The target is a secretion system C-terminal sorting domain-containing protein from a bacterium of the genus Psychroflexus, and the sequence shown may be just one domain of it.

Target sequence: MTQVDVSTTLSNTTITSNAVGAIYQWLDCNNGNSDIAGETNNTYTATTNGSYAVRVTQNGCTGTSDCVEISTLGLTTNSFSNEIKIYPNPTNNSFEISFKNNQKELKINIYSSLGQLIKTRIFDNTDRILMNLNQPSGIYFVECINDKGNKSISKLIKK

The site consists mainly of strands and loops, with aromatic and aliphatic side chains lying among lysines and other polar residues. The binder is a 64-residue minibinder.

Starting binder sequence: SIEDAYDKDGLMIVPTKPKTVKDKNGKKRFAAIFAVIDRKGKVVWRELYVFDDDNKAIAVIVLN

In silico complex, binder last:
């Protein structure tokens, strides 16, 4: 039984403790709930994807929040994903990956639905890539990674 | 090579079996669980990717 409010609110990559006027210490759930040095405000803004909690002390009671996952840093829903088109989908074998703008460096990974890495290719200074998928019919995943580390994941259907 | 598939932090995503999920509006969508693995093959975390009608991932949900 605790009288301390350990609830949190997540907005983008910032986690807010809902306790008012408490003592706060933010924790790294991926490192044994270790203290994140110097993070003692009622909010914590993550700079890396991870899992975070807050230890709250108030009225002589101490409680720890549930871990809050931050996964939005480097998400495929960024503007990079909106620049990418893959045609045709479904494909009989050949497809094109096109980008709205020239890409200085690209890594393309293709996976089977069972997690097998089918192909990895690196391209420089292009806005169009022609590729083949000489594989059994099924679902494949195409990962595109640019020079800034932004990622896009697309489902490719092989007929 | 498999080494080329890892990112600069030494992590690779690996899809698993697909599934169907409902979004917040009740629409059925294709989804897939991706394991994030290190160079030793250890799963560091998992993510659920949700795809739109254009076959692009539109959301990721971290799985504890």
């Amino acid at each position: 039984m605790t009288q301390v409010d350990v609830s949190t609110t997540l907005s983008n990559t910032t986690i807010t403790s809902n306790a008012v006027g408490a003592i706060y210490q933010w924790l790294d759930c991926n490192n044994g709930n270790s203290d994140i040095a110097g993070e003692t405000n009622n909010t914590y803004t993550a700079t890396t994807n991870g899992s975070y909690a807050v230890r709250v002390t108030q009225n002589g009671c101490t409680g720890t929040s549930d871990c809050v996952e931050i996964s939005t840093l480097g998400l495929t829903t960024n503007s990079f994903s909106n620049e990418i088109k893959i045609y045709p989908n479904p494909t009989n074998n050949s497809f094109e990956i096109s980008f709205k703008n020239n890409q200085k460096e690209l890594k393309i990974n293709i996976y089977s639905s069972l997690g097998q890495l089918i192909k990895t290719r690196i391209f420089d200074n292009t806005d169009r890539i022609l590729m083949n998928l000489n594989q059994p019919s099924g679902i494949y995943f195409v990962e595109c990674i640019n020079d800034k580390g932004n990622k896009s994941i697309s489902k490719l259907i092989k007929k | 090579s498999i080494e080329d598939a890892y990112d600069k932090d030494g992590l690779m995503i690996v899809p698993t079996k697909p599934k169907t999920v409902k979004d917040k509006n009740g629409k059925k969508r294709f989804a897939a669980i991706f394991a994030v693995i290190d160079r030793k093959g250890k799963v560091v975390w998992r993510e659920l990717y949700v795809f739109d009608d254009d076959n692009k991932a539109i959301a990721v949900i971290v799985l504890n």

All structures and changes in binding here come from computation, not measurement. Each mutant is compared with the parent sequence, the best design up to that point. Target residues are labelled as such; all others belong to the binder.

## I13P

What does proline do in place of I13, in the binder's first strand?

Result: I13P is predicted to boost binding and joins the parent sequence. Proline keeps the backbone hydrogen bond to target Y111 and the contact with target E143, but loses isoleucine's contact with target I153. Elsewhere, A5 gains a backbone hydrogen bond to target N109. The rigid ring may favor a backbone shape that suits this surface.

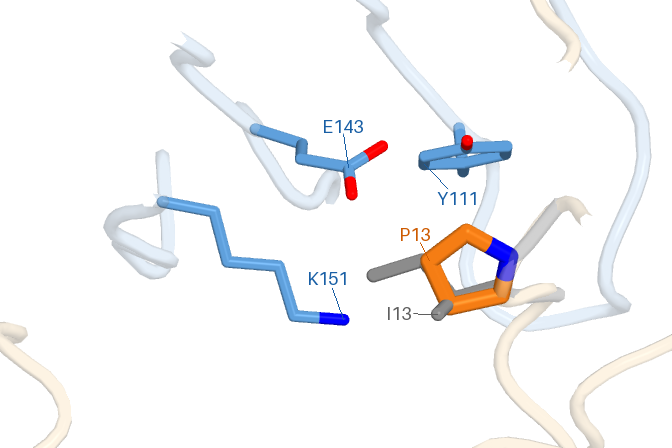
I13P near target Y111, E143 and K151, with the old binder laid onto the new pose, the old side chain gray, the new one orange and target residues blue. Each close-up shows one of several predicted models, with close polar atoms joined by dashes; the text follows the consensus of the predictions, so the two can differ.

## N55L

Can leucine stand in for the similarly sized loop residue N55?

Result: N55L is predicted to diminish binding sharply and is discarded. Asparagine rests against target K155 and hydrogen-bonds to it, alongside a bond between their backbones. Leucine's side chain cannot hydrogen-bond, a plausible cause, but the mutant cannot be placed reliably on the target, so its contacts are unknown.

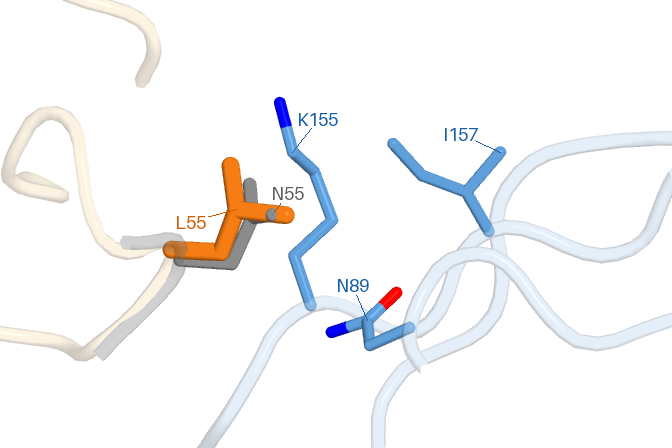
N55L with target N89, K155 and I157.

## A57S

What happens when loop residue A57 acquires a hydroxyl as serine?

Result: A predicted boost in binding carries A57S into the parent sequence. The backbone pairing with target I153 persists, while alanine's packing there gives way to another hydrogen bond to that residue's backbone. V14 shifts from target Y111 to target G115, and I61 leaves target T13. The added bond probably helps secure the loop.

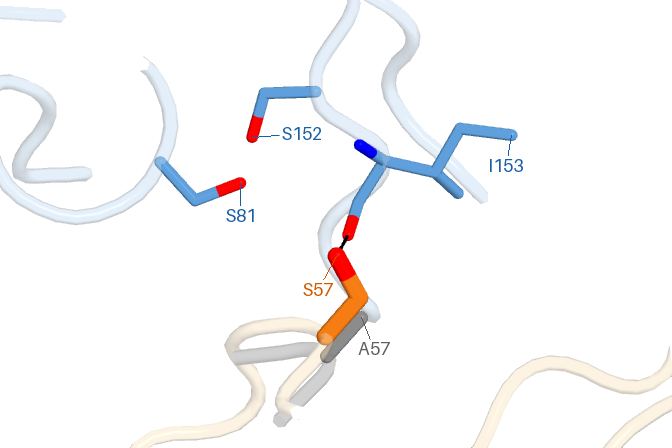
A57S with target S81, S152 and I153.

## Y6F

Does it matter if loop residue Y6 loses its hydroxyl and becomes phenylalanine?

Result: Y6F leaves predicted binding about the same and is not kept. Either residue bonds to target K107 through the backbone, which needs no hydroxyl. P13 gains contact with target I153, without evident benefit.

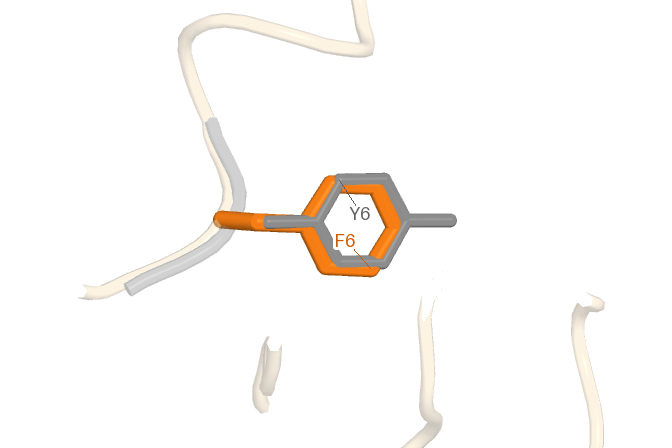
Y6F, with no target residue near enough to draw.

## V62T

How does a polar threonine fare at V62, in the fourth strand?

Result: Predicted binding hardly moves with V62T, so valine stays. Neither residue makes steady contact with the target, which likely explains the indifference.

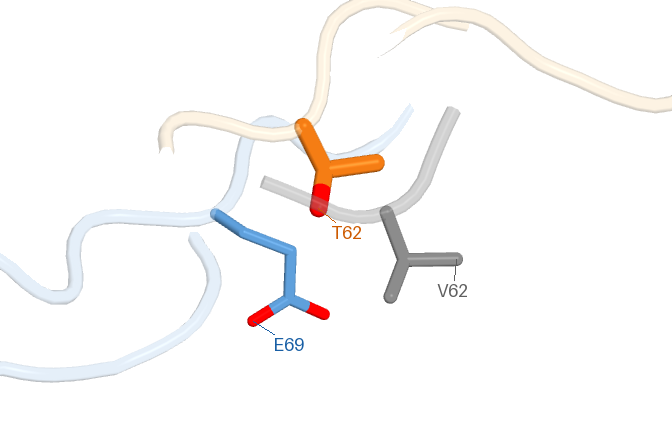
V62T with target E69.

## P18L

What follows when leucine replaces P18 in the first strand?

Result: P18L is predicted to boost binding and is carried forward. Proline has no lasting target contact, whereas leucine reaches target S113 and F141. V14 also returns from target G115 to target Y111. Leucine seems to extend the hydrophobic cluster that P15, F30, A32, F34 and F51 form around target F141.

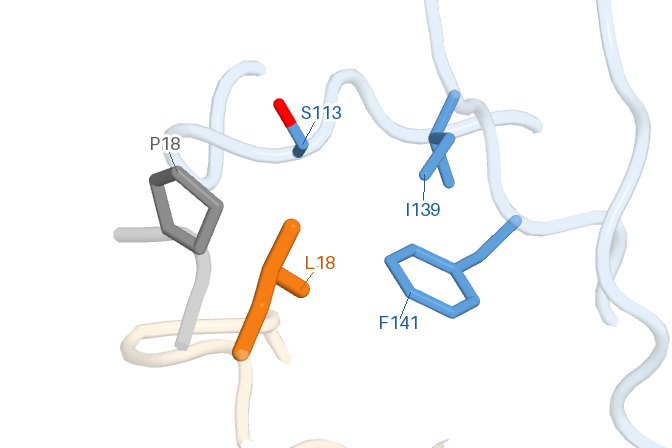
P18L with target S113, I139 and F141.

## F30L

What if F30, in the second strand, becomes a smaller leucine?

Result: F30L is predicted to diminish binding and is dropped. Phenylalanine lies against target I139, F141 and K155, but leucine retains only the lysine. L18 also loses target S113, and V14 moves from target Y111 to target G115. A new salt bridge from E47 to target K151 apparently cannot repay the lost hydrophobic packing.

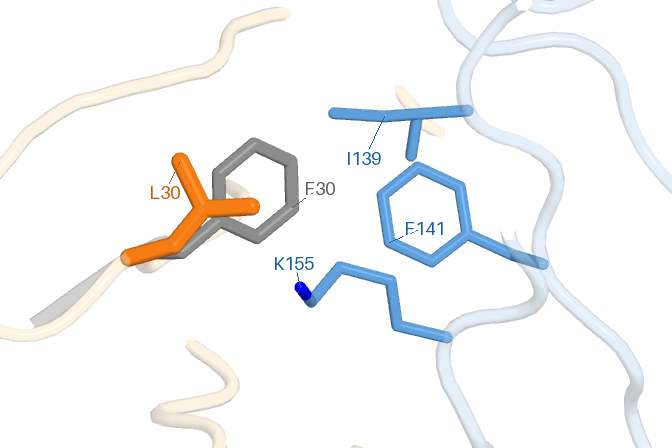
F30L with target I139, F141 and K155.

## I61F

Does an aromatic phenylalanine at I61, in the fourth strand, change anything?

Result: I61F makes little difference to predicted binding and is set aside. The side chain exchanges target L73 for target N49 and S71, seemingly an even trade.

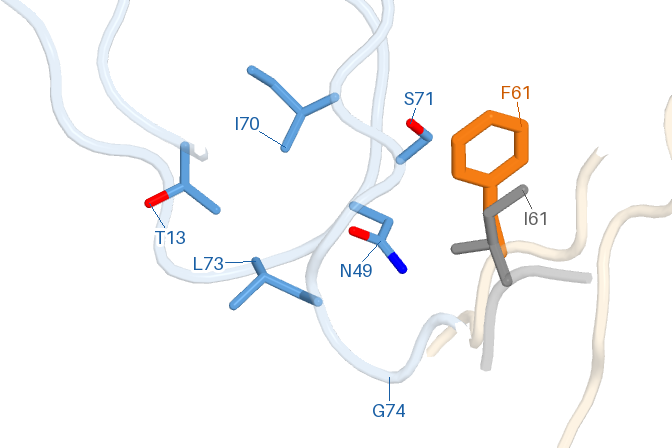
I61F with nearby target residues, including N49, S71 and L73.

## D4T

What comes of swapping the charged loop residue D4 for threonine?

Result: With D4T, binding is predicted to hold steady, and aspartate remains. Threonine preserves the backbone hydrogen bond to target K107 and the contact with target I122, and adds target T120. The negative charge therefore appears dispensable.

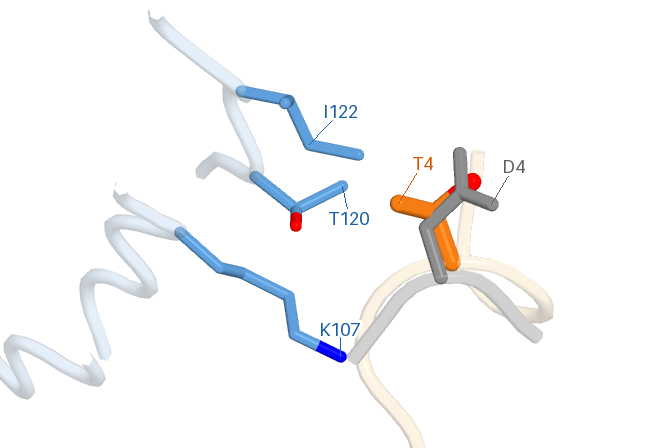
D4T with target K107, T120 and I122.

## L63V

How does shortening L63 to valine affect the fourth strand's contribution?

Result: L63V is predicted to bind much like the parent sequence, which stands. Leucine only grazes target T13 and T45, while valine settles against target T45. That closer fit may be too minor to matter.

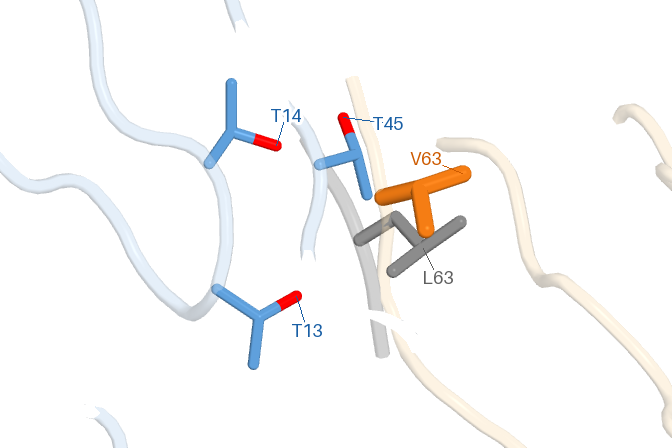
L63V with target T13, T14 and T45.

## A5Q

What does a longer, polar glutamine do at loop residue A5?

Result: A5Q is predicted to diminish binding greatly, so alanine stays. Glutamine keeps both the backbone hydrogen bond to target N109 and the packing against target L117. The changes lie elsewhere: I2 loses target L117, D4 loses target I122, and V14 slips from target Y111 to target G115. The extra bulk may displace the binder's N-terminal loop, though the contacts alone do not explain so large a drop.

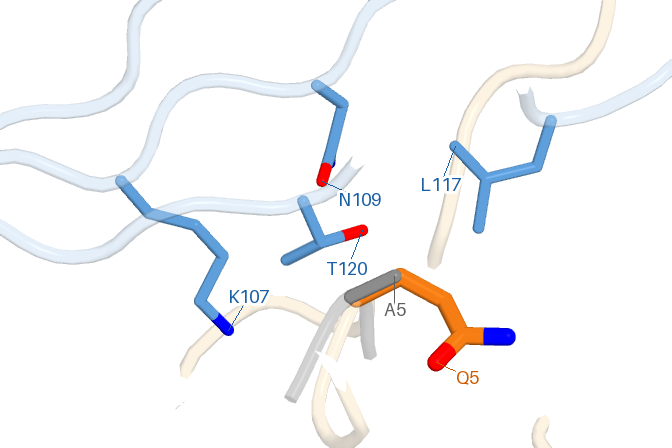
A5Q with target K107, N109, L117 and T120.

## N64Q

Does lengthening the C-terminal N64 to glutamine have an effect?

Result: No real change in binding is predicted for N64Q, and it is not adopted. Asparagine merely brushes target N12, and glutamine finds no stable partner, suggesting that this end contributes little.

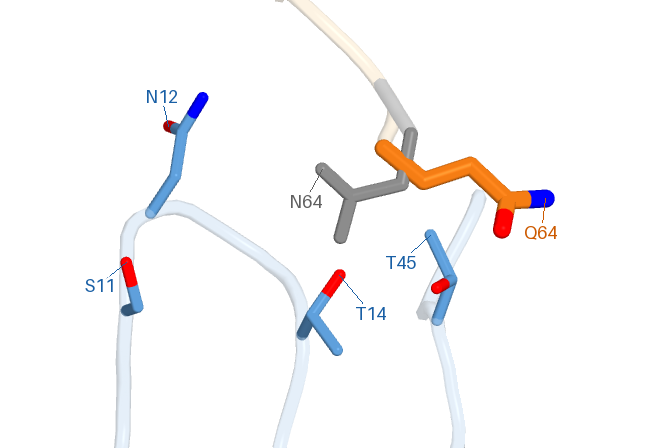
N64Q with target S11, N12, T14 and T45.

## A32F

What happens when A32, in the second strand, grows into phenylalanine?

Result: A32F leaves predicted binding roughly level and is not retained. The ring keeps alanine's contact with target F141 and adds target S113, which L18 loses. P13 gains target I153, D4 loses target I122, and V14 trades target Y111 for target G115. The gains and losses may simply cancel.

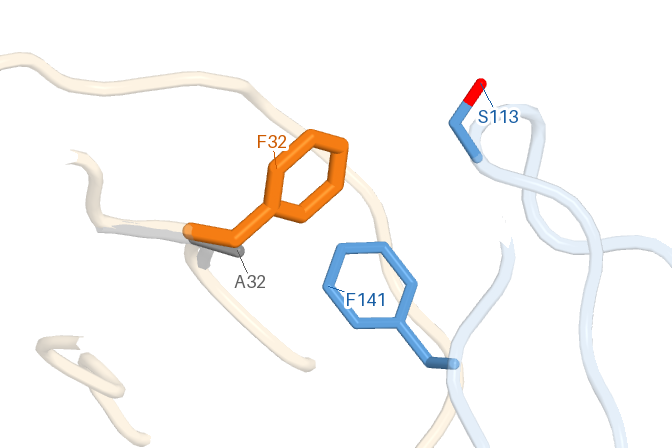
A32F with target S113 and F141.

## F30W

How does a larger aromatic, tryptophan, fare at F30?

Result: Binding is predicted to diminish with F30W, so phenylalanine remains. Like leucine, tryptophan keeps target K155 but loses target I139 and F141. L18 also comes away from target S113 and F141, and K56 loses its bond to target I84. New links from E47 to target K151 and from S57 to target S81 do not appear to compensate. Both replacements suggest a space sized for phenylalanine.

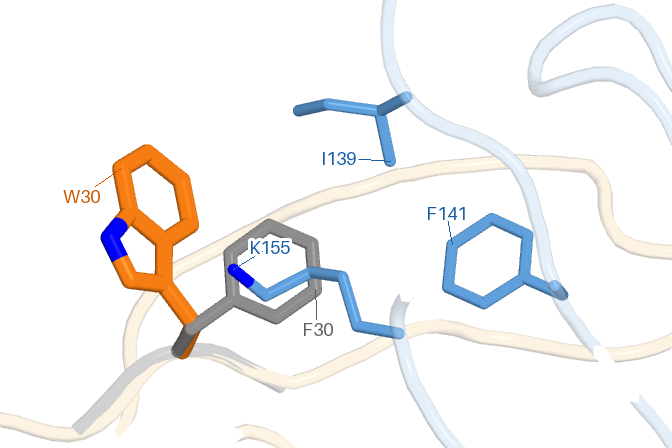
F30W with target I139, F141 and K155.

## Y6F with L18 present

Does Y6F behave differently now that the parent sequence includes P18L?

Result: Y6F is again predicted to leave binding essentially unchanged, and tyrosine stays. The backbone bond to target K107 persists, and P13 gains target I153. D4 loses target I122 and V14 moves from target Y111 to target G115, so those same shifts are unlikely to explain A5Q by themselves.

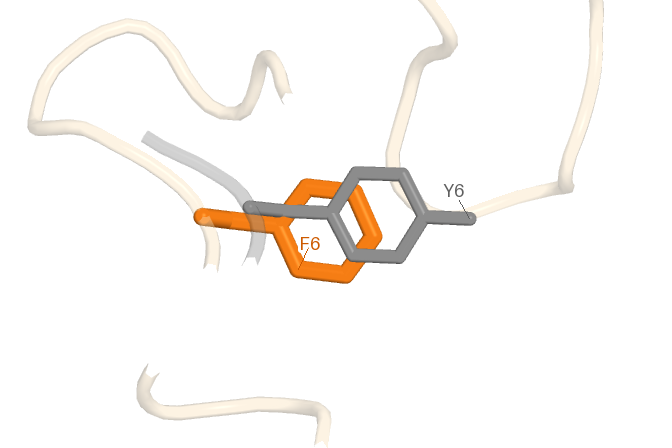
Y6F, with no target residue within drawing range.

## K56R

What if loop residue K56 keeps its charge but becomes arginine?

Result: Predicted binding is similar with K56R, which is passed over. Lysine hydrogen-bonds to the backbone of target S81 and I84, whereas arginine only skims target S81, N82, I84, I153 and S154. The contacts do not show why losing those bonds costs so little.

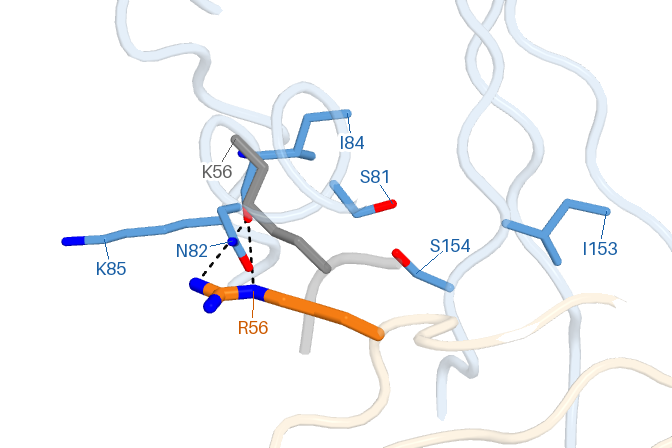
K56R with target S81, N82, I84, K85, I153 and S154.

## Y49L

What does leucine do in place of Y49, in the third strand?

Result: Y49L is predicted neither to boost nor to diminish binding appreciably, and the parent sequence stands. Both side chains lean on target I153, so the ring seems optional. D7 gains packing and a salt bridge with target K151, while D4 loses target I122 and V14 switches from target Y111 to target G115.

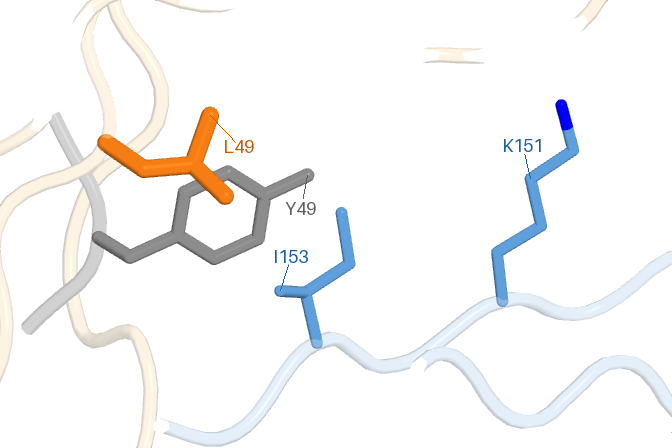
Y49L with target K151 and I153.

## What the predictions favor

The best design combines I13P, A57S and P18L. It is predicted to bind far better than the starting design, with a confidently modelled interface.

Final binder sequence: SIEDAYDKDGLMPVPTKLKTVKDKNGKKRFAAIFAVIDRKGKVVWRELYVFDDDNKSIAVIVLN

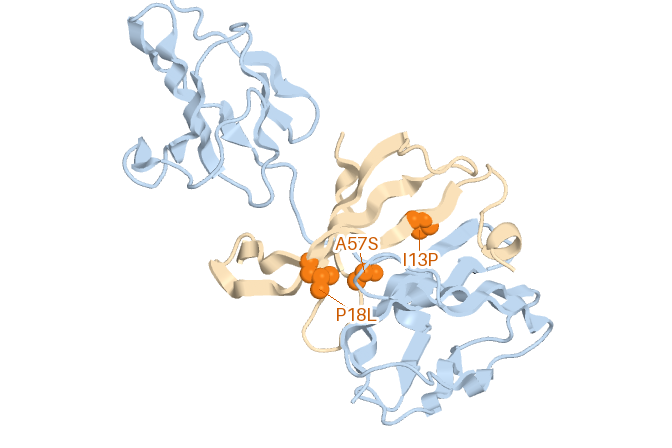
The whole final complex, with the target pale blue, the binder pale orange and side chains that differ from the start as orange spheres.

The predictions favor a hydrophobic cover over target F141 and its neighbors, target I139 and I153. Leucine at binder position 18 and phenylalanine at 30 are preferred. P15, F34 and F51 also pack here, though no mutant tests them.

Hydrogen bonds involving the backbone frame this patch. The favored residues are proline at 13 beside target Y111, a small alanine at 5 beside target N109 and L117, a polar asparagine at 55 against target K155, and serine at 57 to reach the backbone of target I153.

The predictions argue against leucine at 55 and glutamine at 5 most strongly, and also against leucine or tryptophan at 30. Positions 4, 6, 32, 49, 56 and 61 to 64 tolerate the mutations tried without benefit, so an added contact alone is no assurance of stronger predicted binding.